Engineer: The target is a DUF3572 domain-containing protein from Minwuia sp., possibly just one domain of it: MRDERPTIMALNAVQHIAADEHLLSAFVQQAGVTPAEVRDRIMEPEFQAGVMDFIMGDEQLALDFCAAFGHPPESLKAVRRALPGAGTEYY

The starting design is an antibody Fv: VH: EVQLVESGGGVVQPGGSLRLSCAVSGFPVSSFGSHWVRQAPGKGLDWVSLITGKSGNTYYADSVKGRFTISRDSSKNSLYLQMNSLRTEDTALYYCAKSEDTEKLEFLRYLDIWGQGTMVTVSS VL: DIQMTQSPSSLSASVGDRVTITCRASQSISYELNWYQQKPGKAPKLLIYVTRLLQSGVPSRFSGSGSGTDFTLTISSLQPEDFATYYCQQAYDYPLTFGPGTKVDIK

The two are predicted to dock like this:
């Protein structure tokens, strides 16, 4: 059975980011993409990793996201480890 | 928990008008995309309209454009569909449904919560 | 408008059968395909969103696959509560459009 937790969490993270124009601007600038490219690439594991890195790079953002979508904060590391390019996990 | 309850259906003659309401509970109506979807008796699902959560942008199926107006009232936490110039082919069960707000990214338009529907019959 | 078709229009199956329903879009819709279940007298219920993600509370016997124009809903072992009509819906462009439905009947 495919583990869809990383994909679900990345989609929820993009929804959270898109609800705030400042977060969206920061994310697309960091990722070097346009908003249309987010739509095209969100199903790619490498892109999902970048979304999760953006969320996890700010402790308060990560906590706000987890509260908004009902994700246990400890699940962020497990999801990140399941995505490409995982290194040392923090938070 | 989000709940949606439609009302305002009834029987009306062609050319008439009717206003449907959808009472939203559990979340602010402005926090998600709100849709009308209809189903003629014995037929499939037919998307009618959307109003986006934060910006309130509106979208319509071609068959209703210019005749139907979607709106909302945040103070009553309610969604509305004003239907004018009704035709017999508008006869259907009308559902309200929600999606995530997709404004800036324009995707994730899945209808995860639906009301029970309110029946509109247009007959002479 | 993006036209959606479904095949078959109806089918009869026994409890325990593997059931496959297909959905085709008139142009590429990438991954933006959803599946709904509707029982008589009830509102539609979201089963699968974004081609393959199960909505909360949906049993794991349901799965979705596909991309572009061709999509599949699979029920691995049909249960009595699965007799219903199934609709696909593209979410790629306005107007949002549904397939015509596939009715799944017992035997």
């Amino acid at each position: 059975m495919r583990d869809e937790r990383p994909t679900i969490m990345a989609l929820n993270a993009v929804q959270h980011i898109a609800a705030d124009e400042h977060l969206l601007s920061a994310f697309v600038q960091q990722a070097g993409v346009t908003p249309a490219e987010v739509r095209d690439r969100i199903m790619e594991p490498e892109f999902q990793a970048g979304v999760m890195d953006f969320i996890m790079g700010d402790e308060q953002l990560a906590l706000d996201f987890c509260a908004a979508f009902g994700h246990p904060p400890e699940s962020l590391k497990a999801v990140r480890r399941a995505l490409p390019g995982a290194g040392t996990e923090y938070y | 928990e989000v709940q949606l309850v439609e009302s305002g259906g009834g029987v009306v003659q062609p050319g008439g008008s009717l206003r449907l309401s959808c009472a939203v509970s559990g979340f602010p109506v402005s926090s998600f995309g709100s849709h009308w979807v209809r189903q003629a008796p014995g037929k499939g699902l037919d998307w009618v309209s959307l109003i986006t959560g934060k910006s309130g942008n509106t979208y319509y199926a071609d068959s209703v454009k210019g005749r139907f107006t979607i709106s909302r009232d945040s103070s009553k936490n309610s969604l509305y569909l004003q239907m004018n110039s009704l035709r017999t082919e508008d006869t259907a069960l009308y559902y309200c449904a929600k999606s995530e707000d997709t404004e800036k990214l324009e995707f994730l338009r899945y209808l995860d919560i639906w009301g029970q529907g309110t029946m509109v019959t247009v007959s002479s | 408008d993006i036209q959606m078709t479904q095949s078959p229009s109806s089918l009869s199956a026994s409890v325990g059968d593997r059931v496959t329903i297909t959905c085709r879009a008139s142009q590429s819709i990438s991954y933006e395909l959803n599946w709904y279940q509707q029982k008589p007298g009830k509102a539609p219920k979201l089963l699968i969103y974004v081609t393959r993600l199960l909505q909360s509370g949906v049993p794991s016997r349901f799965s979705g696959s596909g991309s572009g124009t061709d999509f599949t809903l699979t029920i691995s072992s049909l249960q009595p509560e699965d007799f219903a009509t199934y609709y696909c819906q593209q979410a790629y462009d306005y107007p949002l459009t549904f397939g015509p439905g596939t009715k799944v009947d017992i035997k």

How does it sit?

Analyst: Structures and binding changes here are computed predictions, not laboratory measurements. Numbering runs sequentially along each chain, and residues without a VH or VL label are the target's.

CDR-H3 lies against a largely helical surface, with VH L105 on A18, P35 and V38, and VH F107 on V14, R39 and I42. R39 forms a salt bridge with VL E32 and hydrogen bonds involving VH E106, VL Y31 and VL Y92. CDR-L2 covers the target's N-terminal end, where VL R52 pairs with E4.

Engineer: Taking that as the template, meaning the best design so far, what do VH L105R and VL Y31D do?

Analyst: That design scores far below the template. The leucine in CDR-H3 covered a nonpolar patch, and the tyrosine in CDR-L1 touched M43 and hydrogen-bonded to the R39 backbone. With both replaced, no reliable pose emerges. Charges may suit these spots poorly, but either replacement could be responsible.

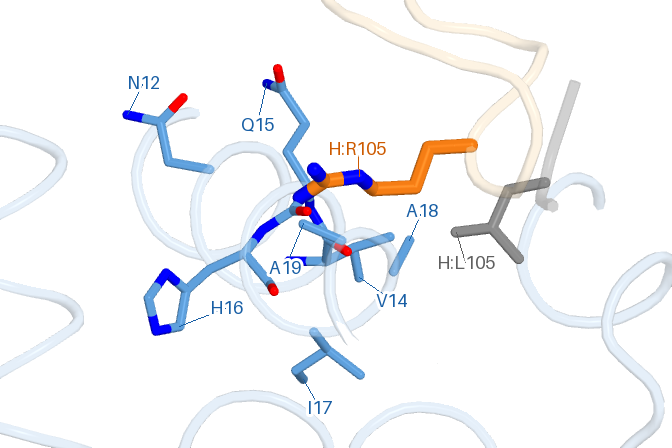
VH L105R, laid onto the earlier pose near target V14, Q15 and A18, with the old side chain gray, the new one orange and target residues blue. Each close-up shows one of several predicted models, with close polar atoms joined by dashes; some don't hold up in repeat predictions, and the text doesn't count them.

Engineer: And VL L53R alone?

Analyst: It also scores far below the template. This CDR-L2 leucine rested on E4, T7 and I8, and arginine leaves the binding pose uncertain. Despite the nearby acid, the site probably prefers a compact hydrophobic group to a long, charged one.

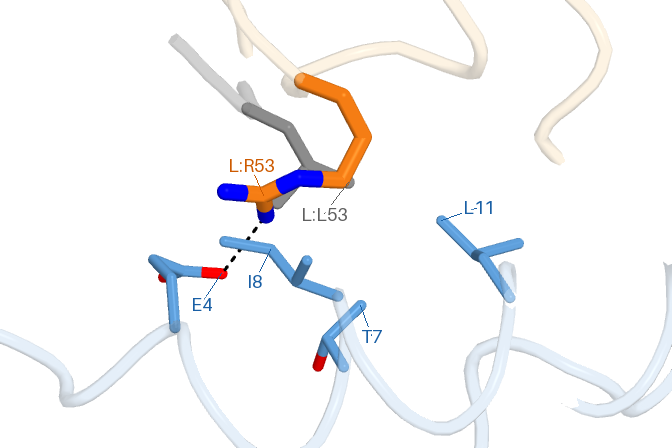
VL L53R with target E4, T7, I8 and L11.

Engineer: What about VH E100T with VH R109N, both in CDR-H3?

Analyst: The design scores about level with the template, which stays. Threonine lies against Q15 as glutamate did. Asparagine removes a positive charge from beside R39 but finds no lasting contact. Any relief from repulsion may be offset, since VL Y31 loses its hydrogen bond and VH F107 leaves V14.

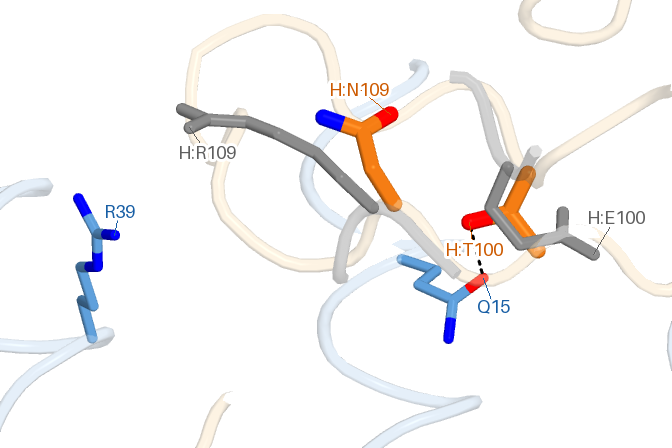
VH E100T and VH R109N with target Q15 and R39.

Engineer: How do VH F107E and VL Y31W fare?

Analyst: Together they score below the template. Glutamate only grazes V14 and R39 and misses I42, all of which phenylalanine covered. Tryptophan keeps the M43 contact but not the tyrosine's hydrogen bond. Either loss could matter.

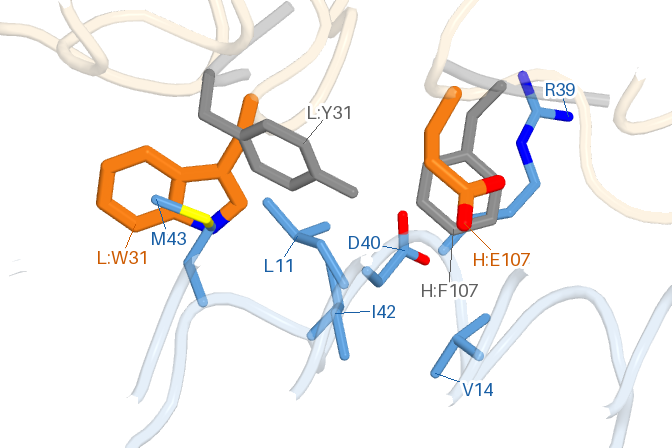
VL Y31W and VH F107E with target V14, R39, I42 and M43.

Engineer: Suppose the replacements are VH K54F and VH E106W?

Analyst: The score is essentially unchanged, so neither is kept. In CDR-H2, lysine only brushed A19, and phenylalanine has no stable contact. Tryptophan lies on V38 and R39 in place of the old backbone hydrogen bond, while VH K104 leaves L24 and VH L105 leaves P35. It looks like an even trade.

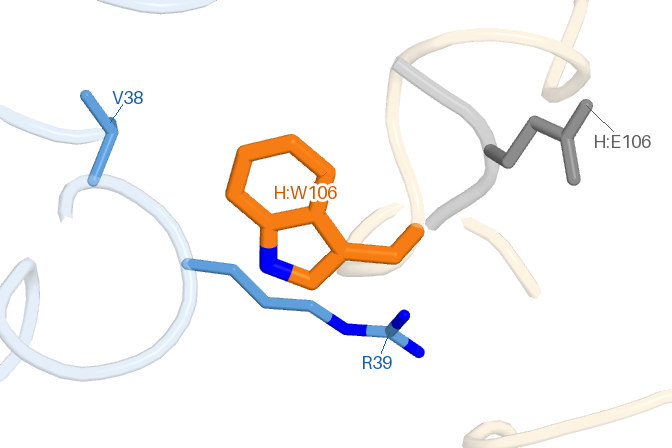
VH E106W with target V38 and R39, the old binder laid onto the new pose.

Engineer: And VH K54Y with VH L105E?

Analyst: This one falls far below the template. Tyrosine makes no lasting contact, and glutamate gives up the leucine's patch, just skimming P35. The pose shifts, and VH F107 loses I42. Both designs with a charge at VH 105 do badly, suggesting a need for a hydrophobic residue, though neither isolates it.

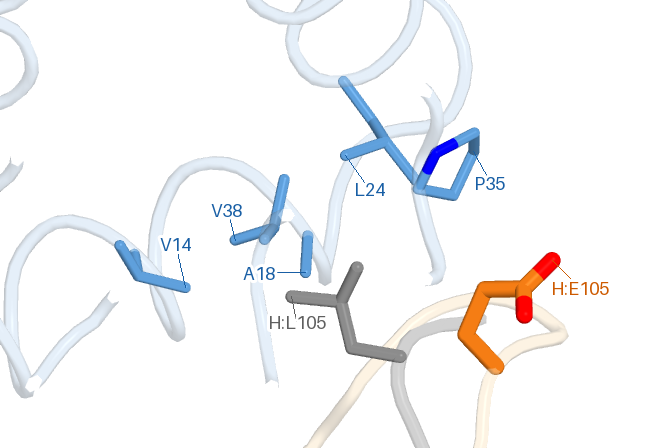
VH L105E with target A18, P35 and V38.

Engineer: What happens with VH E106G and VL Y92R?

Analyst: The pair scores above the template and takes its place. In CDR-L3, arginine keeps the tyrosine's backbone hydrogen bond to R39, packs against that residue and adds a salt bridge to D40. Glycine loses the glutamate's backbone bond and hardly meets R39. The new bridge plausibly outweighs having two arginines close together, but the replacements' shares can't be separated.

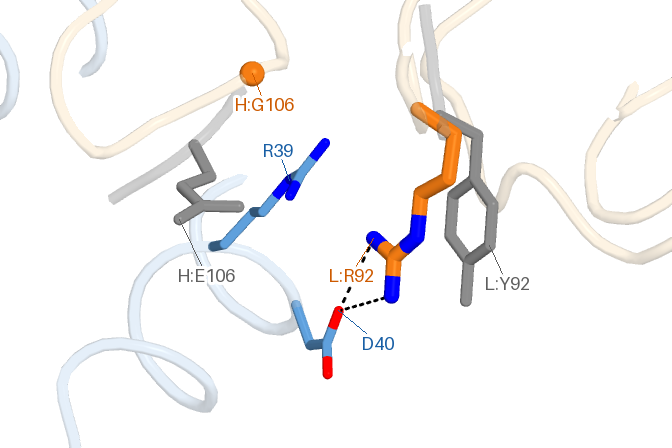
VL Y92R and VH E106G with target R39 and D40.

Engineer: On that template, what of VH F107P with VL Y31N?

Analyst: They score below it. Phenylalanine here lay on L11, R39 and I42, whereas proline scarcely reaches L11 and R39. Asparagine retains M43 but loses the tyrosine's hydrogen bond and its hold on I42. The smaller side chains seem to leave hydrophobic surface uncovered.

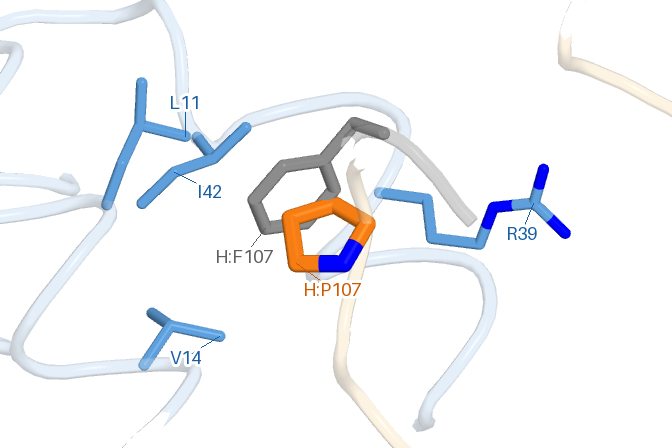
VH F107P with target L11, V14, R39 and I42.

Engineer: How about VH E100I by itself?

Analyst: It scores above the template and is carried forward. Isoleucine still packs against Q15, without the hydrogen bond glutamate made in the template. VH L105 regains P35 and V38 and reaches L24, although it leaves V14. The loop may sit better this way. Simply removing the charge may not suffice, since threonine brought no gain in its paired design.

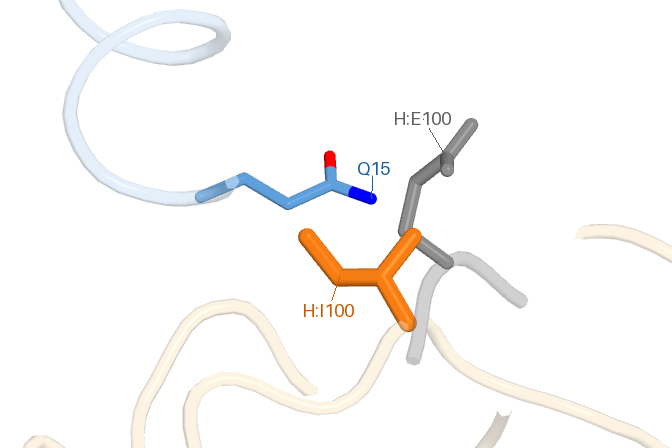
VH E100I with target Q15.

Engineer: What comes of VH K104Y and VL V50Y?

Analyst: The result is far below the template. In CDR-H3, the lysine's salt bridge to E21 gives way to tyrosine packing on L24. In CDR-L2, valine touched M43; tyrosine also reaches I42 and hydrogen-bonds to the R39 backbone, but VL Y31 loses those same contacts. The larger residue may be displacing its neighbor, and the lost bridge may also cost something.

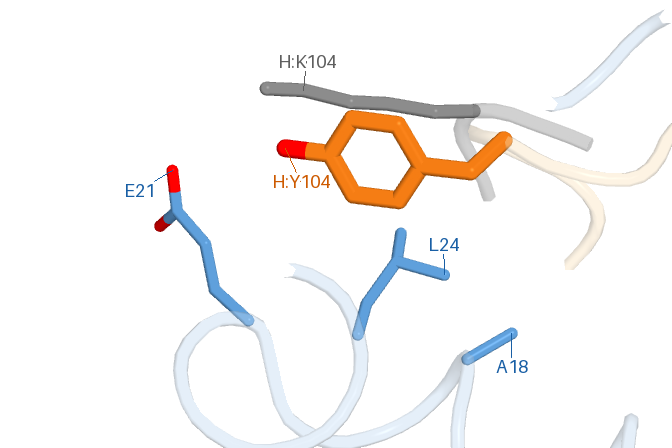
VH K104Y with target A18, E21 and L24.

Engineer: Does VH F107Y alone change anything?

Analyst: It scores below the template. Phenylalanine covered V14, R39 and I42, while tyrosine only brushes R39. The added hydroxyl probably fits poorly among nonpolar side chains. The bridge from VH K104 to E21 also disappears.

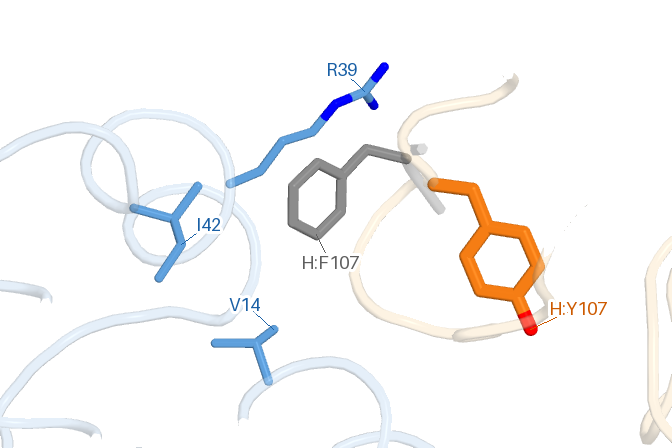
VH F107Y with target V14, R39 and I42.

Engineer: And VH F107Q?

Analyst: Glutamine likewise scores below the template. It stays against R39 but loses V14 and I42, which a polar amide would be expected to suit less well. VH R109 also ends up near the like charge of R39.

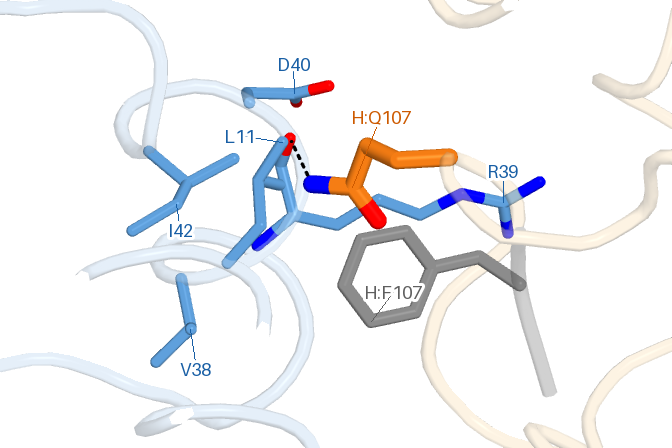
VH F107Q with target L11, R39 and I42, the old binder laid onto the new pose.

Engineer: What about VH F107D?

Analyst: That drops far below the template. Aspartate loses V14 and I42 and makes only glancing contact with R39, without a salt bridge. A short, charged side chain apparently cannot stand in for the ring, even beside an arginine.

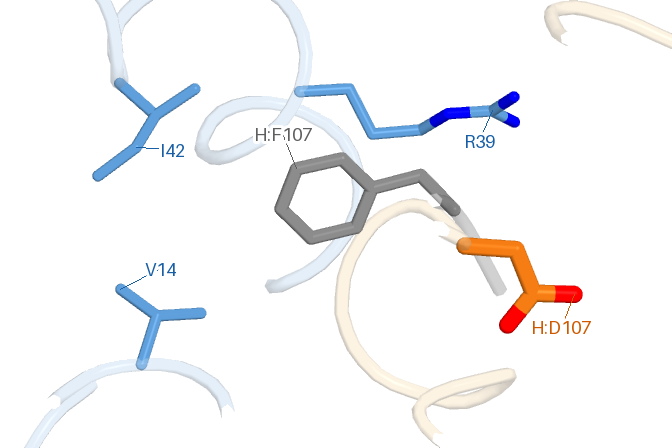
VH F107D with target V14, R39 and I42.

Engineer: And VH F107M with VL S30L?

Analyst: This design scores above the template and becomes the new one. Methionine, flexible and nonpolar, preserves the contacts with V14, R39 and I42, so a ring appears unnecessary. In CDR-L1, leucine packs on D40 where serine had no steady partner. VH G106 also gains a backbone hydrogen bond to R39. Neither replacement can claim the gain alone.

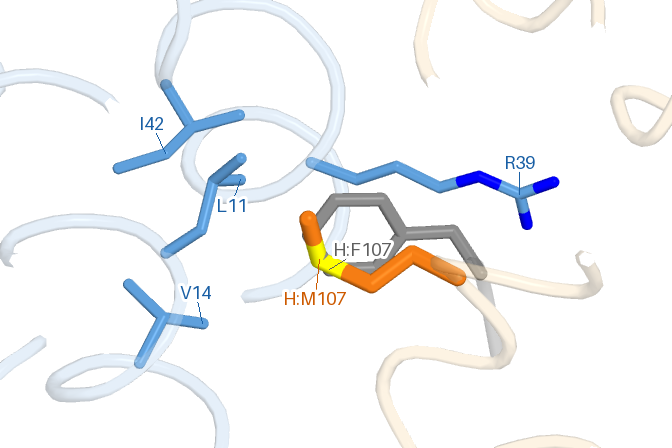
VH F107M with target L11, V14, R39 and I42.

Engineer: What does VH T102K do?

Analyst: It scores far below the template. This CDR-H3 threonine lightly touched Q15 and A18. Lysine packs on Q15, but VH M107 loses V14 and I42, so the longer, charged side chain may unsettle the loop.

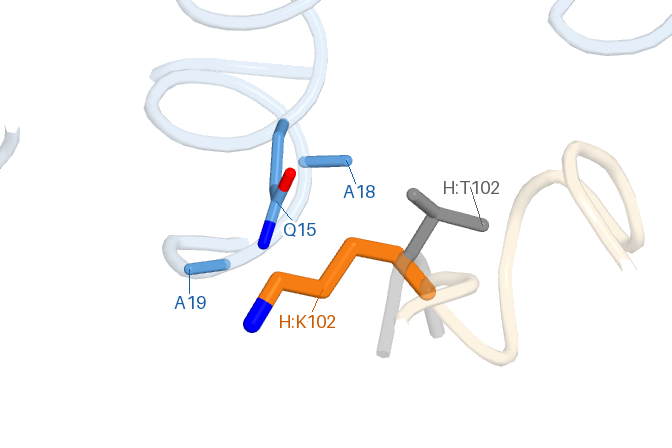
VH T102K with target Q15, A18 and A19.

Engineer: Which design is best overall?

Analyst: The one carrying VH E100I, VH E106G, VH F107M, VL S30L and VL Y92R. It scores far above the start, with a confidently predicted interface: VH: EVQLVESGGGVVQPGGSLRLSCAVSGFPVSSFGSHWVRQAPGKGLDWVSLITGKSGNTYYADSVKGRFTISRDSSKNSLYLQMNSLRTEDTALYYCAKSIDTEKLGMLRYLDIWGQGTMVTVSS VL: DIQMTQSPSSLSASVGDRVTITCRASQSILYELNWYQQKPGKAPKLLIYVTRLLQSGVPSRFSGSGSGTDFTLTISSLQPEDFATYYCQQARDYPLTFGPGTKVDIK

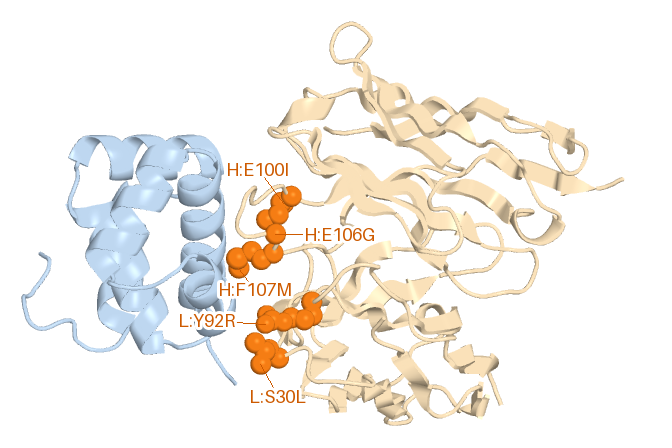
The final complex, target pale blue and binder pale orange, with side chains that differ from the start as orange spheres.

Engineer: So what does this target want from a binder?

Analyst: The predictions favor hydrophobic side chains along its helices: methionine or phenylalanine at VH 107 against V14 and I42, leucine at VH 105 over A18, P35 and V38, isoleucine at VH 100 beside Q15, and leucine at VL 53 on T7 and I8.

R39 is the polar hub, held by a salt bridge from VL E32, the hydrogen bond from VL Y31, and backbone bonds from VH G106, VL A91 and VL R92. The best design also pairs VL R92 with D40 and VL R52 with E4, and rests VL L30 on D40.

The predictions disfavor polar or charged residues at VH 107, arginine at VL 53 and lysine at VH 102. Less certainly, because those replacements come in pairs, they argue against charge at VH 105, proline at VH 107, losing VL Y31, and tyrosines at VH 104 and VL 50. A new contact seems worth little when it costs the packing on V14 and I42.